# A nanobody against acyl carrier protein, substitution by substitution

The target is acyl carrier protein: MDKDEVFNKIADLVADQFDVDRSKITGDLNFKNDLDADSIDFVEFVLDMEDTFNAEISDEDAEKLNTINEAVDFVMAHQK

The starting binder is a 119-residue nanobody (VHH): QVKLQESGGGLVQPGGSLRLSCASSVPLSDFLTLGWYRQAPGKQRELVAGILRYDRLDYADSVKGRFTISRDDAKNTVFLQMNSLTTEDTAVYYCNAYRSYEGRPYRYWGQGTQVTVSS

This is the structural model for those sequences.
Amino acid sequence: MDKDEVFNKIADLVADQFDVDRSKITGDLNFKNDLDADSIDFVEFVLDMEDTFNAEISDEDAEKLNTINEAVDFVMAHQK
Amino acid sequence: QVKLQESGGGLVQPGGSLRLSCASSVPLSDFLTLGWYRQAPGKQRELVAGILRYDRLDYADSVKGRFTISRDDAKNTVFLQMNSLTTEDTAVYYCNAYRSYEGRPYRYWGQGTQVTVSS
């Protein structure tokens, strides 16, 4: 899966979960600052990422994912 | 069919305590997160306390040291112990649970229980 495909899938998850206009989602979007996501919201997002990409994302790794670009980079680095 | 039912709300004076309960129709181990949210009139619903993955606890800054979330798996019940209540704690309190079932996310809400802090 290439980087554009990964970005589009992550952006779709964010738009769906946080009810955000898909056209306004950029790689710089910050989960905490821009979406006002609480800790349960973020865990749900991480679990959706795990299902979408068939991956395991530890709490330690998840804590490093502050923006959509960082989530994309994580998926790109951990593809099987 | 998952059902969550809150109880224990009511009228209490400032400085008082209440204990909220949330009974689940299924074992609590079915859920990946459990939480208490609240919504005051004219405000957005906010997370008050949560039990996250690996039993990590999280609290809103406004309730740290005063509120305690806990669970009793034998009773399928989540609790919120609320101490040192102030009028700012007046809200409807909602129980929330999340699980992944057959690869799909499901989020469940109770009907809410009113907490009113007033002299």

The site is largely helical and strongly acidic. The target's Ile40, Val43 and Leu47 form a hydrophobic strip, with Asp38, Ser39 and Asp41 at one end, Glu44 and Asp48 alongside, and Glu50, Asp51, Asp59 and Glu63 beyond. The nanobody meets it with all three CDRs and with framework residues Tyr37 and Leu47. Numbering runs sequentially along each chain and follows no antibody scheme.

Nothing here is measured: the structures are predictions, and each outcome comes from comparing how the modelled interfaces score. Every mutant is built on the running best, initially the starting design.

## 1. S100T

The binder's Ser100, in CDR3, has no steady contact with the target. With threonine there, predicted binding is unchanged. Thr100 makes no consistent contact either, so the extra methyl group apparently has nothing to act on. The starting design remains the running best.

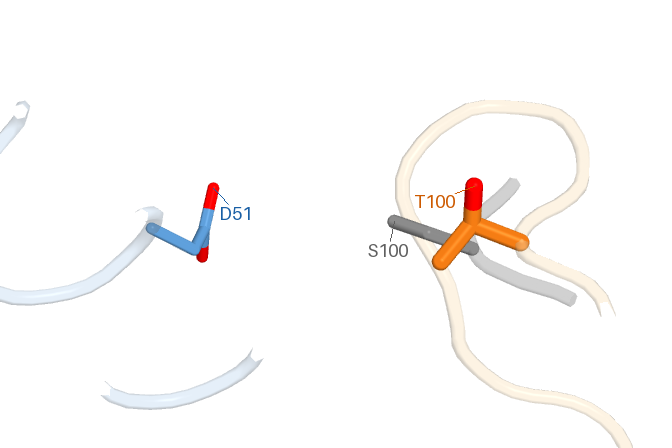
S100T near the target's Asp51, with the old side chain in gray, the new one in orange and target residues in blue. Only one of the repeated predictions is pictured each time, with dashes for its possible hydrogen bonds; the text counts only contacts that most of the models share.

## 2. Y54N

Tyr54, in the binder's CDR2, rests against the target's Asp59. The asparagine mutant is inferior by the score and is set aside. Asn54 only grazes Asp59, although the binder's Arg53 picks up a contact with target Leu47. Probably the ring's contact is lost with too little to replace it.

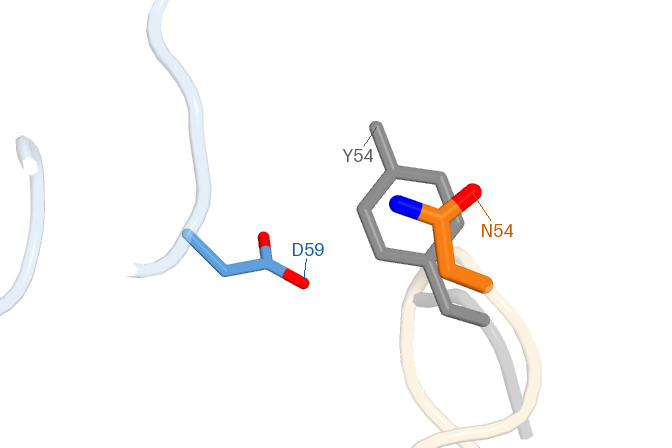
Y54N beside the target's Asp59.

## 3. L52Y and Y54S

Two CDR2 residues change together: Leu52, which lies against the target's Ser39 and Ile40, and Tyr54, against its Asp59. Predicted binding is sharply reduced, and the pair is dropped. The model cannot place this nanobody reliably, so there are no new contacts to read. Tyrosine may crowd position 52, but either substitution could be responsible.

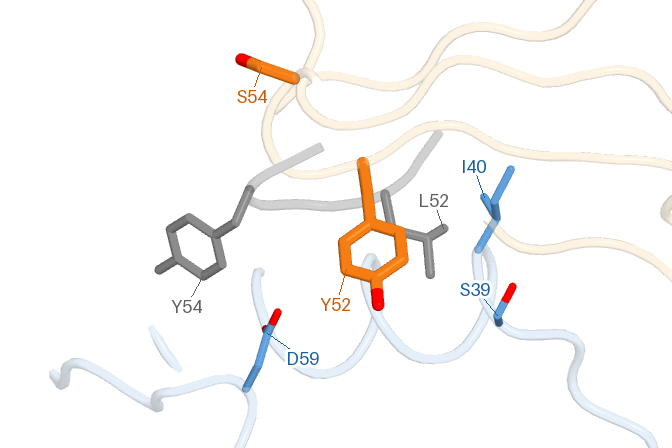
L52Y and Y54S, laid onto the earlier design's pose, with the target's Ser39, Ile40 and Asp59.

## 4. L32D

The binder's Leu32, in CDR1, touches the target's Leu47. Aspartate improves predicted binding, and this mutant becomes the running best. Asp32 still touches Leu47, and the binder's Ser100 now joins it, while its Arg107 loses its packing against target Glu44. The contacts do not explain why another acid helps against so acidic a surface; a small shift in the loops is one possibility.

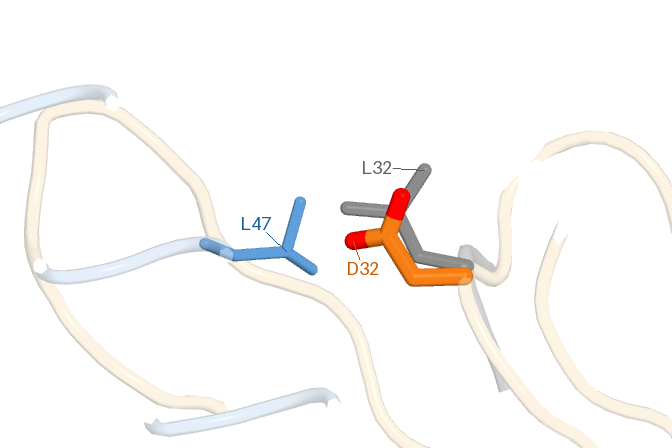
L32D beside the target's Leu47.

## 5. D58E and Y98A

In CDR2, the binder's Asp58 touches and hydrogen-bonds to the target's Ser39; in CDR3, Tyr98 lies against target Glu44. The double mutant is far inferior by the score and is discarded.

Glu58 still touches Ser39 but lacks the hydrogen bond, and Ala98 has no steady partner. The binder's Leu52 and Ser100 also lose contacts, and new salt bridges from its Arg56 and Arg107 do not compensate. An overlong acid and a gap at position 98 are both plausible causes, and they cannot be separated here.

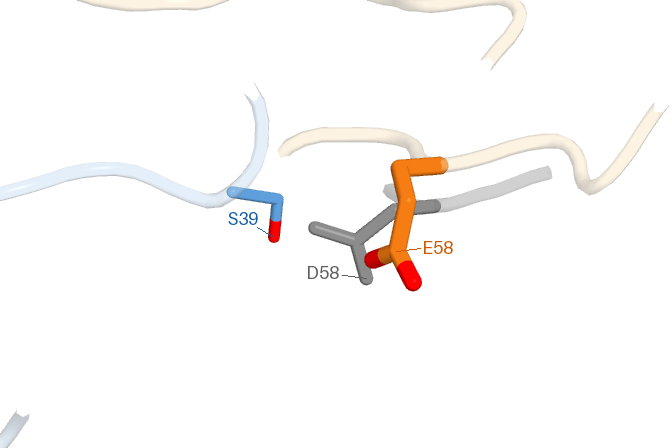
D58E beside the target's Ser39.

## 6. Y54N

This substitution is now made with Asp32 present, where the binder's Tyr54 still leans on the target's Asp59. Predicted binding is essentially unchanged, and the running best keeps tyrosine. Here Asn54 hydrogen-bonds to Asp59, which it did not do in mutant 2, and that bond plausibly makes up for the ring. The same substitution can fare differently in a slightly different background.

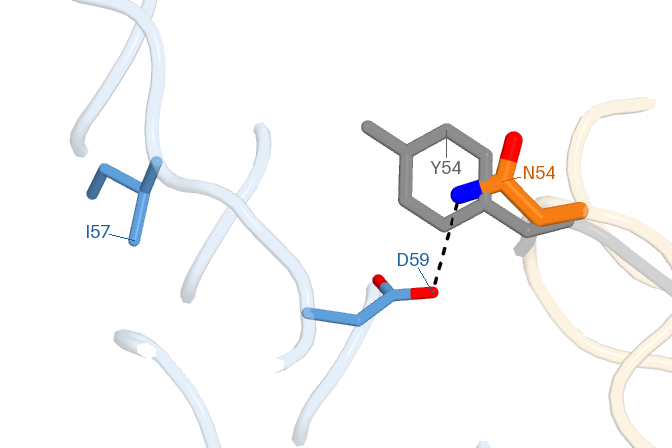
Y54N with the target's Ile57 and Asp59.

## 7. S100G

In the running best, the binder's Ser100 touches the target's Leu47. Glycine reduces predicted binding, so serine stays. Gly100 has no steady contact, and salt bridges gained elsewhere, from binder Arg56 to target Glu63 and binder Arg107 to target Asp41, do not offset that. The cost may come from the missing contact or from a more flexible CDR3.

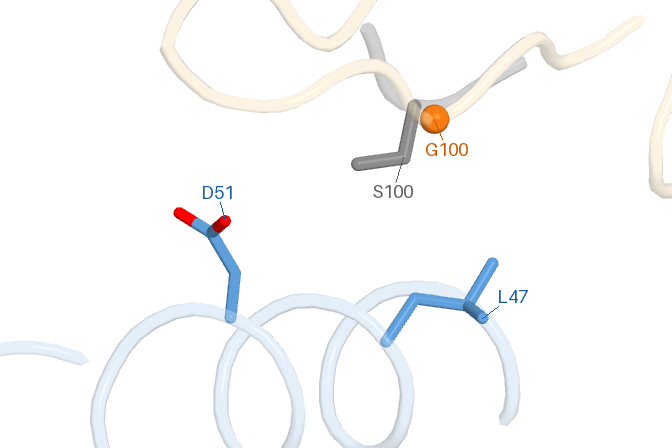
S100G near the target's Leu47 and Asp51.

## 8. P105E

Pro105, in the binder's CDR3, just brushes the target's Glu44. By the score, glutamate is inferior, and it is not kept. Its carboxylate sits close to the target's Asp48, making repulsion the likely reason, though the loop may also miss proline's rigidity.

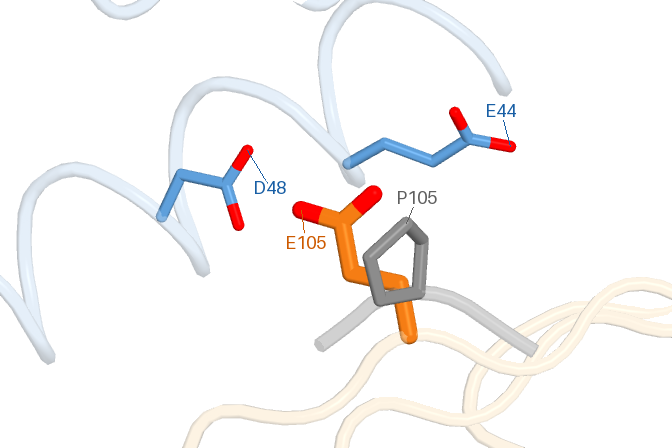
P105E with the target's Glu44 and Asp48.

## 9. R56K and S100T

The binder's Arg56, in CDR2, forms a salt bridge with the target's Asp59, and its Ser100 touches target Leu47. Together the substitutions reduce predicted binding, and neither is retained.

Lys56 pairs with target Glu63 instead, Thr100 hardly reaches Leu47, and the binder's Arg107 gains a bridge to target Asp41. It is tempting to blame lysine, but S100T was neutral before Ser100 had a contact to lose, so either may contribute.

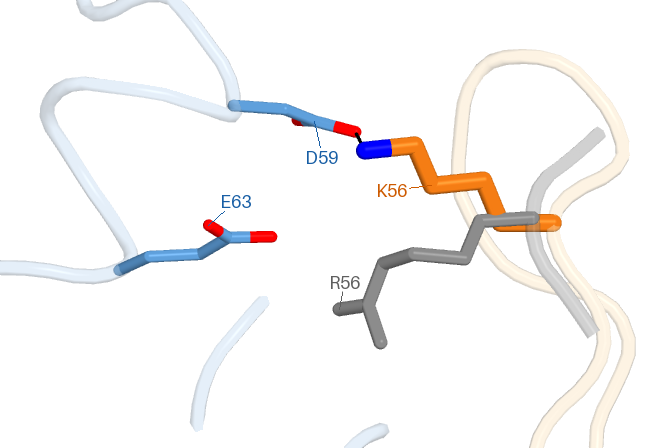
R56K with the target's Asp59 and Glu63.

## 10. R56Y

Here the binder's Arg56, the salt-bridge partner of target Asp59, changes alone. Predicted binding is greatly reduced, and arginine stays. Tyr56 makes only glancing contact with Asp59. A long, flexible cation probably suits this acidic corner much better than a neutral ring that cannot pair with a carboxylate's charge.

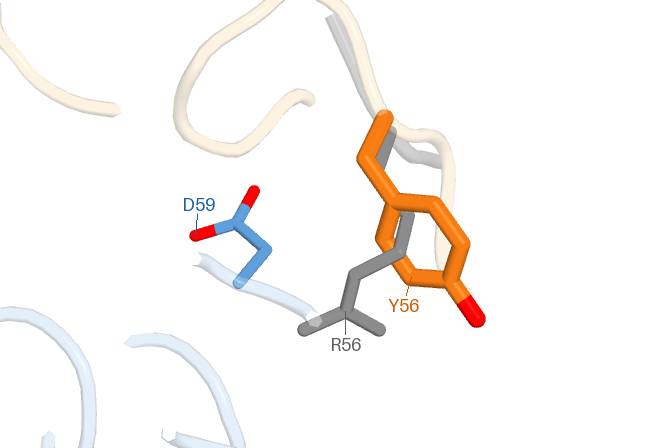
R56Y beside the target's Asp59.

## 11. Y98M

The binder's Tyr98 lies against the target's Glu44, at the edge of the hydrophobic strip. The methionine mutant is superior by the score and takes over as the running best, carrying Asp32 with it.

Met98 keeps the Glu44 contact and also reaches target Val43, suggesting that a flexible nonpolar chain settles well onto this helix. The binder's Pro105 now lies against target Glu44 and Leu47, and its Arg56 bridges to Glu63. In exchange, binder Leu52 leaves Val43, Ser100 eases off Leu47, and Arg53 loses its bridge to Asp59, so the gain may reflect a wider resettling.

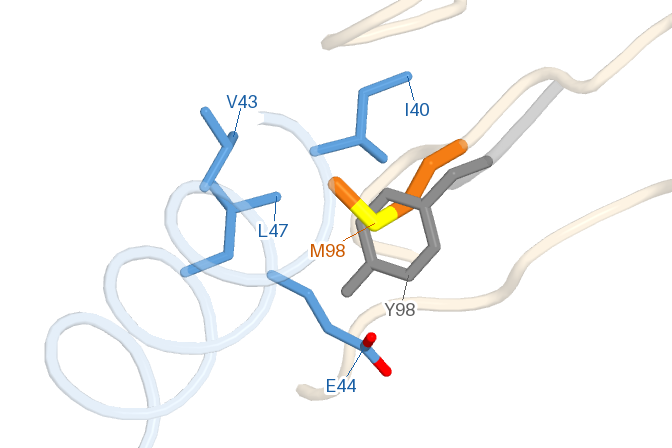
Y98M with the target's Ile40, Val43, Glu44 and Leu47.

## 12. R53D

Arg53, in the binder's CDR2, lies against the target's Val43, forms a salt bridge with its Glu50 and hydrogen-bonds to the backbone of its Ile57. Reversing the charge reduces predicted binding, and the mutant is dropped. Asp53 makes none of those contacts and sits near target Asp59, from which the binder's Tyr54 also comes away. Lost attraction and added repulsion probably both count.

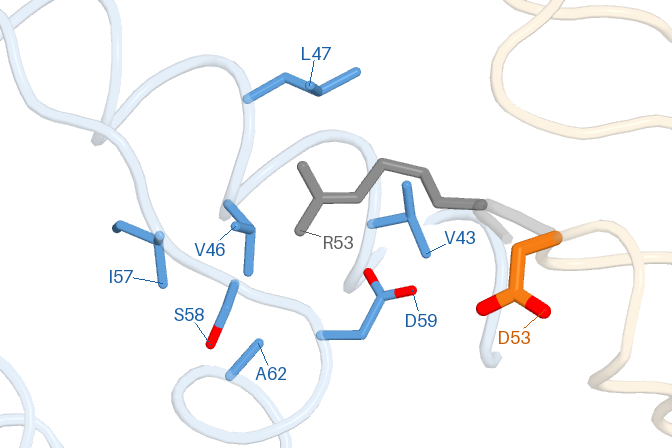
R53D among target residues including Val43, Ile57 and Asp59.

## 13. M98F and G103H

Both positions are in the binder's CDR3: Met98 touches the target's Val43 and Glu44, while Gly103 scarcely meets its Asp51. The score puts this mutant level with the running best, which stays in place.

Phe98 lies against target Glu44 and Leu47, and His103 touches and hydrogen-bonds to Asp51. The binder's Leu52, Arg56 and Ser100 gain contacts, but its Pro105 leaves target Leu47 and Asp48. Gains and losses may cancel, though neither substitution can be judged alone.

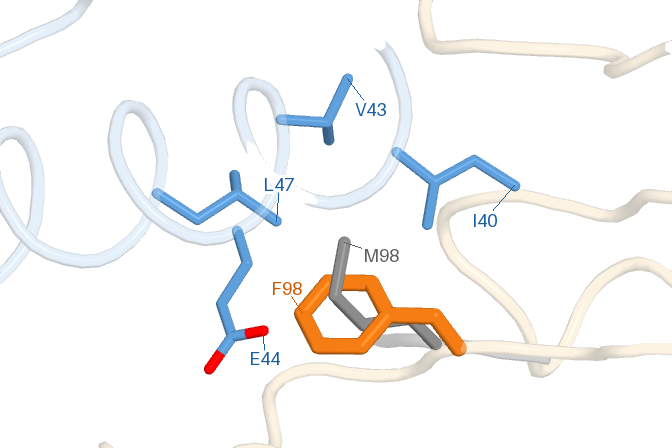
M98F with the target's Ile40, Val43, Glu44 and Leu47.

## 14. L52T and R56Y

The binder's Leu52 touches the target's Ser39, and its Arg56 now bridges to both Asp59 and Glu63. The pair reduces predicted binding steeply and is not carried forward.

Thr52 touches target Val43 instead, the binder's Arg53 loses that contact, and Tyr56 only skims the two acids. R56Y alone was very costly in mutant 10 and could account for this result, leaving threonine's effect unknown.

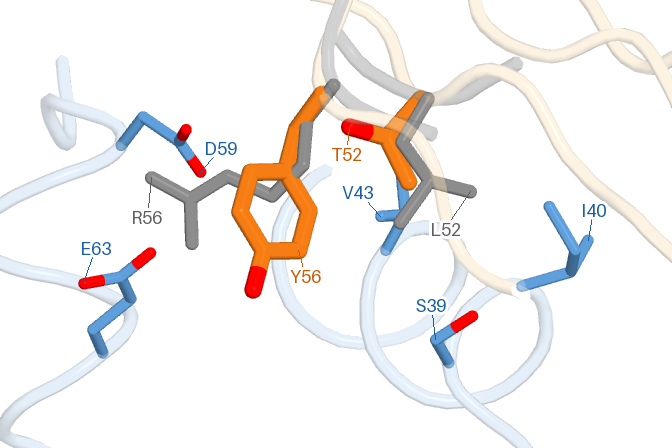
L52T and R56Y with the target's Ser39, Ile40, Val43, Asp59 and Glu63.

## 15. R107K

Arg107, in the binder's CDR3, lies against the target's Ile40 and Asp41 and forms salt bridges with Asp41 and Glu44. Lysine leaves predicted binding about where it was, and the running best keeps arginine. Lys107 gives up the packing but preserves the bridges, suggesting that charge matters more here than shape.

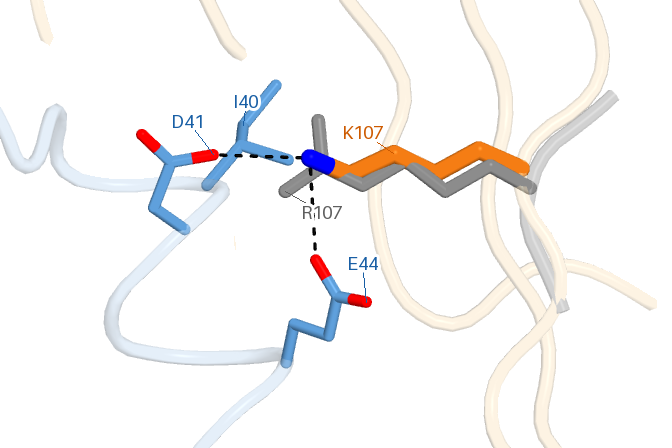
R107K with the target's Ile40, Asp41 and Glu44.

## 16. Y54F

This substitution removes the hydroxyl from the binder's Tyr54, which rests on the target's Asp59. The mutant is neither superior nor inferior by the score and is not adopted. Phe54 keeps the contact, so the hydroxyl seems dispensable. The binder's Leu52 and Asp58 lose packing against target Ser39, and its Arg56 loses the Glu63 bridge, at no evident net cost.

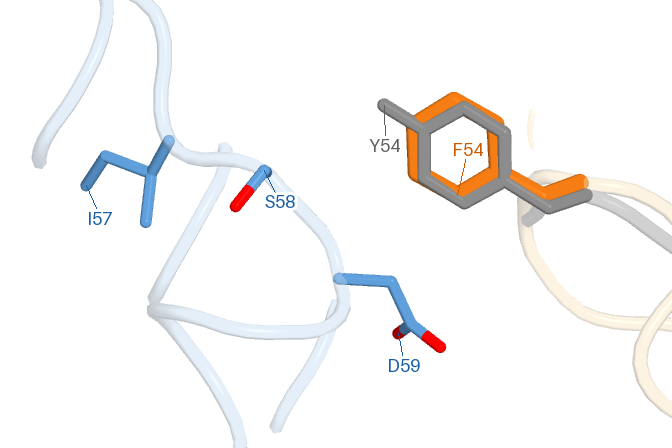
Y54F with the target's Ile57, Ser58 and Asp59.

## 17. Y54N and S100R

The binder's Tyr54 touches the target's Asp59, while its Ser100 now only brushes target Leu47 and Asp51. Predicted binding is improved, and both substitutions join Asp32 and Met98 in the running best.

Asn54 hydrogen-bonds to Asp59. Arg100 lies against Leu47 and forms a salt bridge with target Glu50, its nonpolar stem and charged tip suiting this border between hydrophobic and acidic surface. The binder's Arg53 also takes over the Asp59 bridge from Arg56. Y54N alone never helped, which points toward Arg100, but S100R is not tested separately and the two may cooperate.

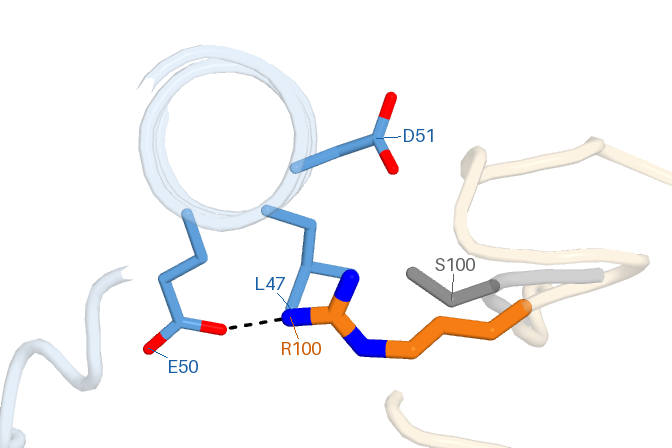
S100R with the target's Leu47, Glu50 and Asp51.

## 18. R53F

The binder's Arg53 now touches the target's Val43 and Asp59, bridges to Glu50 and Asp59, and hydrogen-bonds to the Ile57 backbone. Phenylalanine is inferior by the score, so arginine stays. Phe53 retains the packing but none of the polar interactions. Taken with R53D, this suggests that the position needs the charge and hydrogen bonding of arginine, and that bulk alone is insufficient.

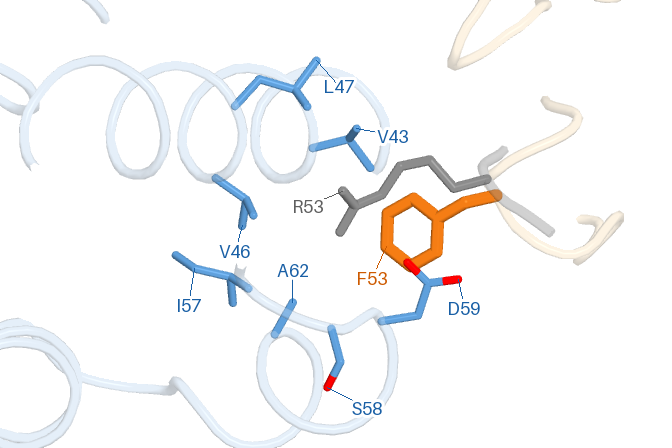
R53F among target residues including Val43, Ile57 and Asp59.

## 19. R100M and R107K

The binder's Arg100 touches target Leu47 and bridges to Glu50; its Arg107 touches target Ile40 and Asp41 and bridges to Asp41 and Glu44. Predicted binding is unchanged, and the running best stands.

Met100 spreads across target Leu47, Asp48 and Asp51, and Lys107 keeps its bridges. The binder's Leu52 gains a contact, while its Arg53 and Pro105 lose some packing. Since R107K alone was neutral, broader packing at position 100 can apparently stand in for the salt bridge.

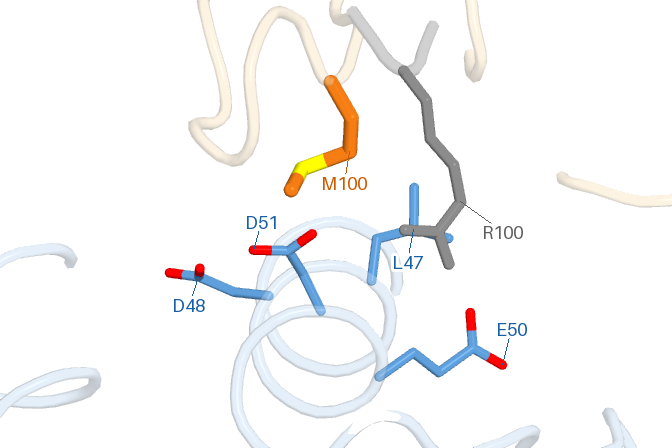
R100M with the target's Leu47, Asp48, Glu50 and Asp51.

## The final design

The overall best is mutant 17, which carries L32D, Y54N, Y98M and S100R. It is far superior to the start by the score, and its interface is predicted with confidence.

Its sequence is: QVKLQESGGGLVQPGGSLRLSCASSVPLSDFDTLGWYRQAPGKQRELVAGILRNDRLDYADSVKGRFTISRDDAKNTVFLQMNSLTTEDTAVYYCNAMRRYEGRPYRYWGQGTQVTVSS

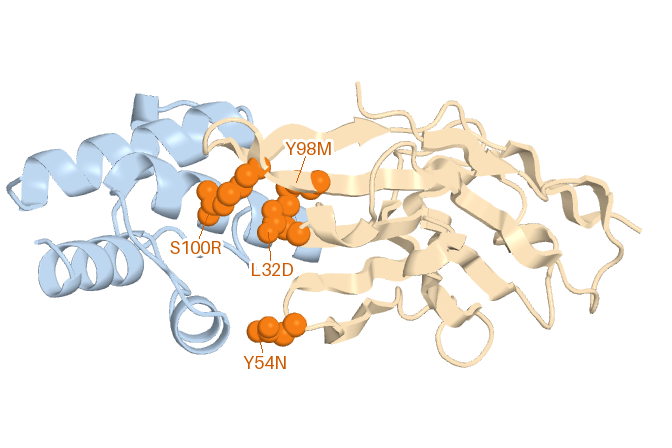
The final complex, with the target in pale blue, the binder in pale orange and side chains that differ from the start as orange spheres.

## What this target wants

The predictions favor a binder that covers the target's Ile40, Val43 and Leu47 with nonpolar atoms and meets the surrounding acids with long cations. Binder position 53 wants arginine, which packs, pairs with target Glu50 and Asp59, and bonds to the Ile57 backbone. Position 107 takes arginine or lysine opposite target Asp41 and Glu44. Arginine is also favored at 56, although it has no steady contact in the final model.

Binder position 98 favors methionine over tyrosine, and phenylalanine may serve too. Position 100 seems to want a long side chain reaching target Leu47, whether arginine or methionine. Position 54 accepts an aromatic ring, or asparagine when it hydrogen-bonds to target Asp59. Aspartate is preferred to leucine at 32, for reasons the contacts leave unclear.

Around the target's Asp38, Ser39 and Ile40, the binder's Thr33, Tyr37 and Leu47 supply contacts that were never tested. Its Leu52 and Asp58 were changed only in double mutants, all much inferior by the score, so keeping them is the cautious choice. The predictions argue against acids at binder positions 53 and 105, where they face target carboxylates, against aromatic rings in place of Arg53 or Arg56, and against glycine at 100.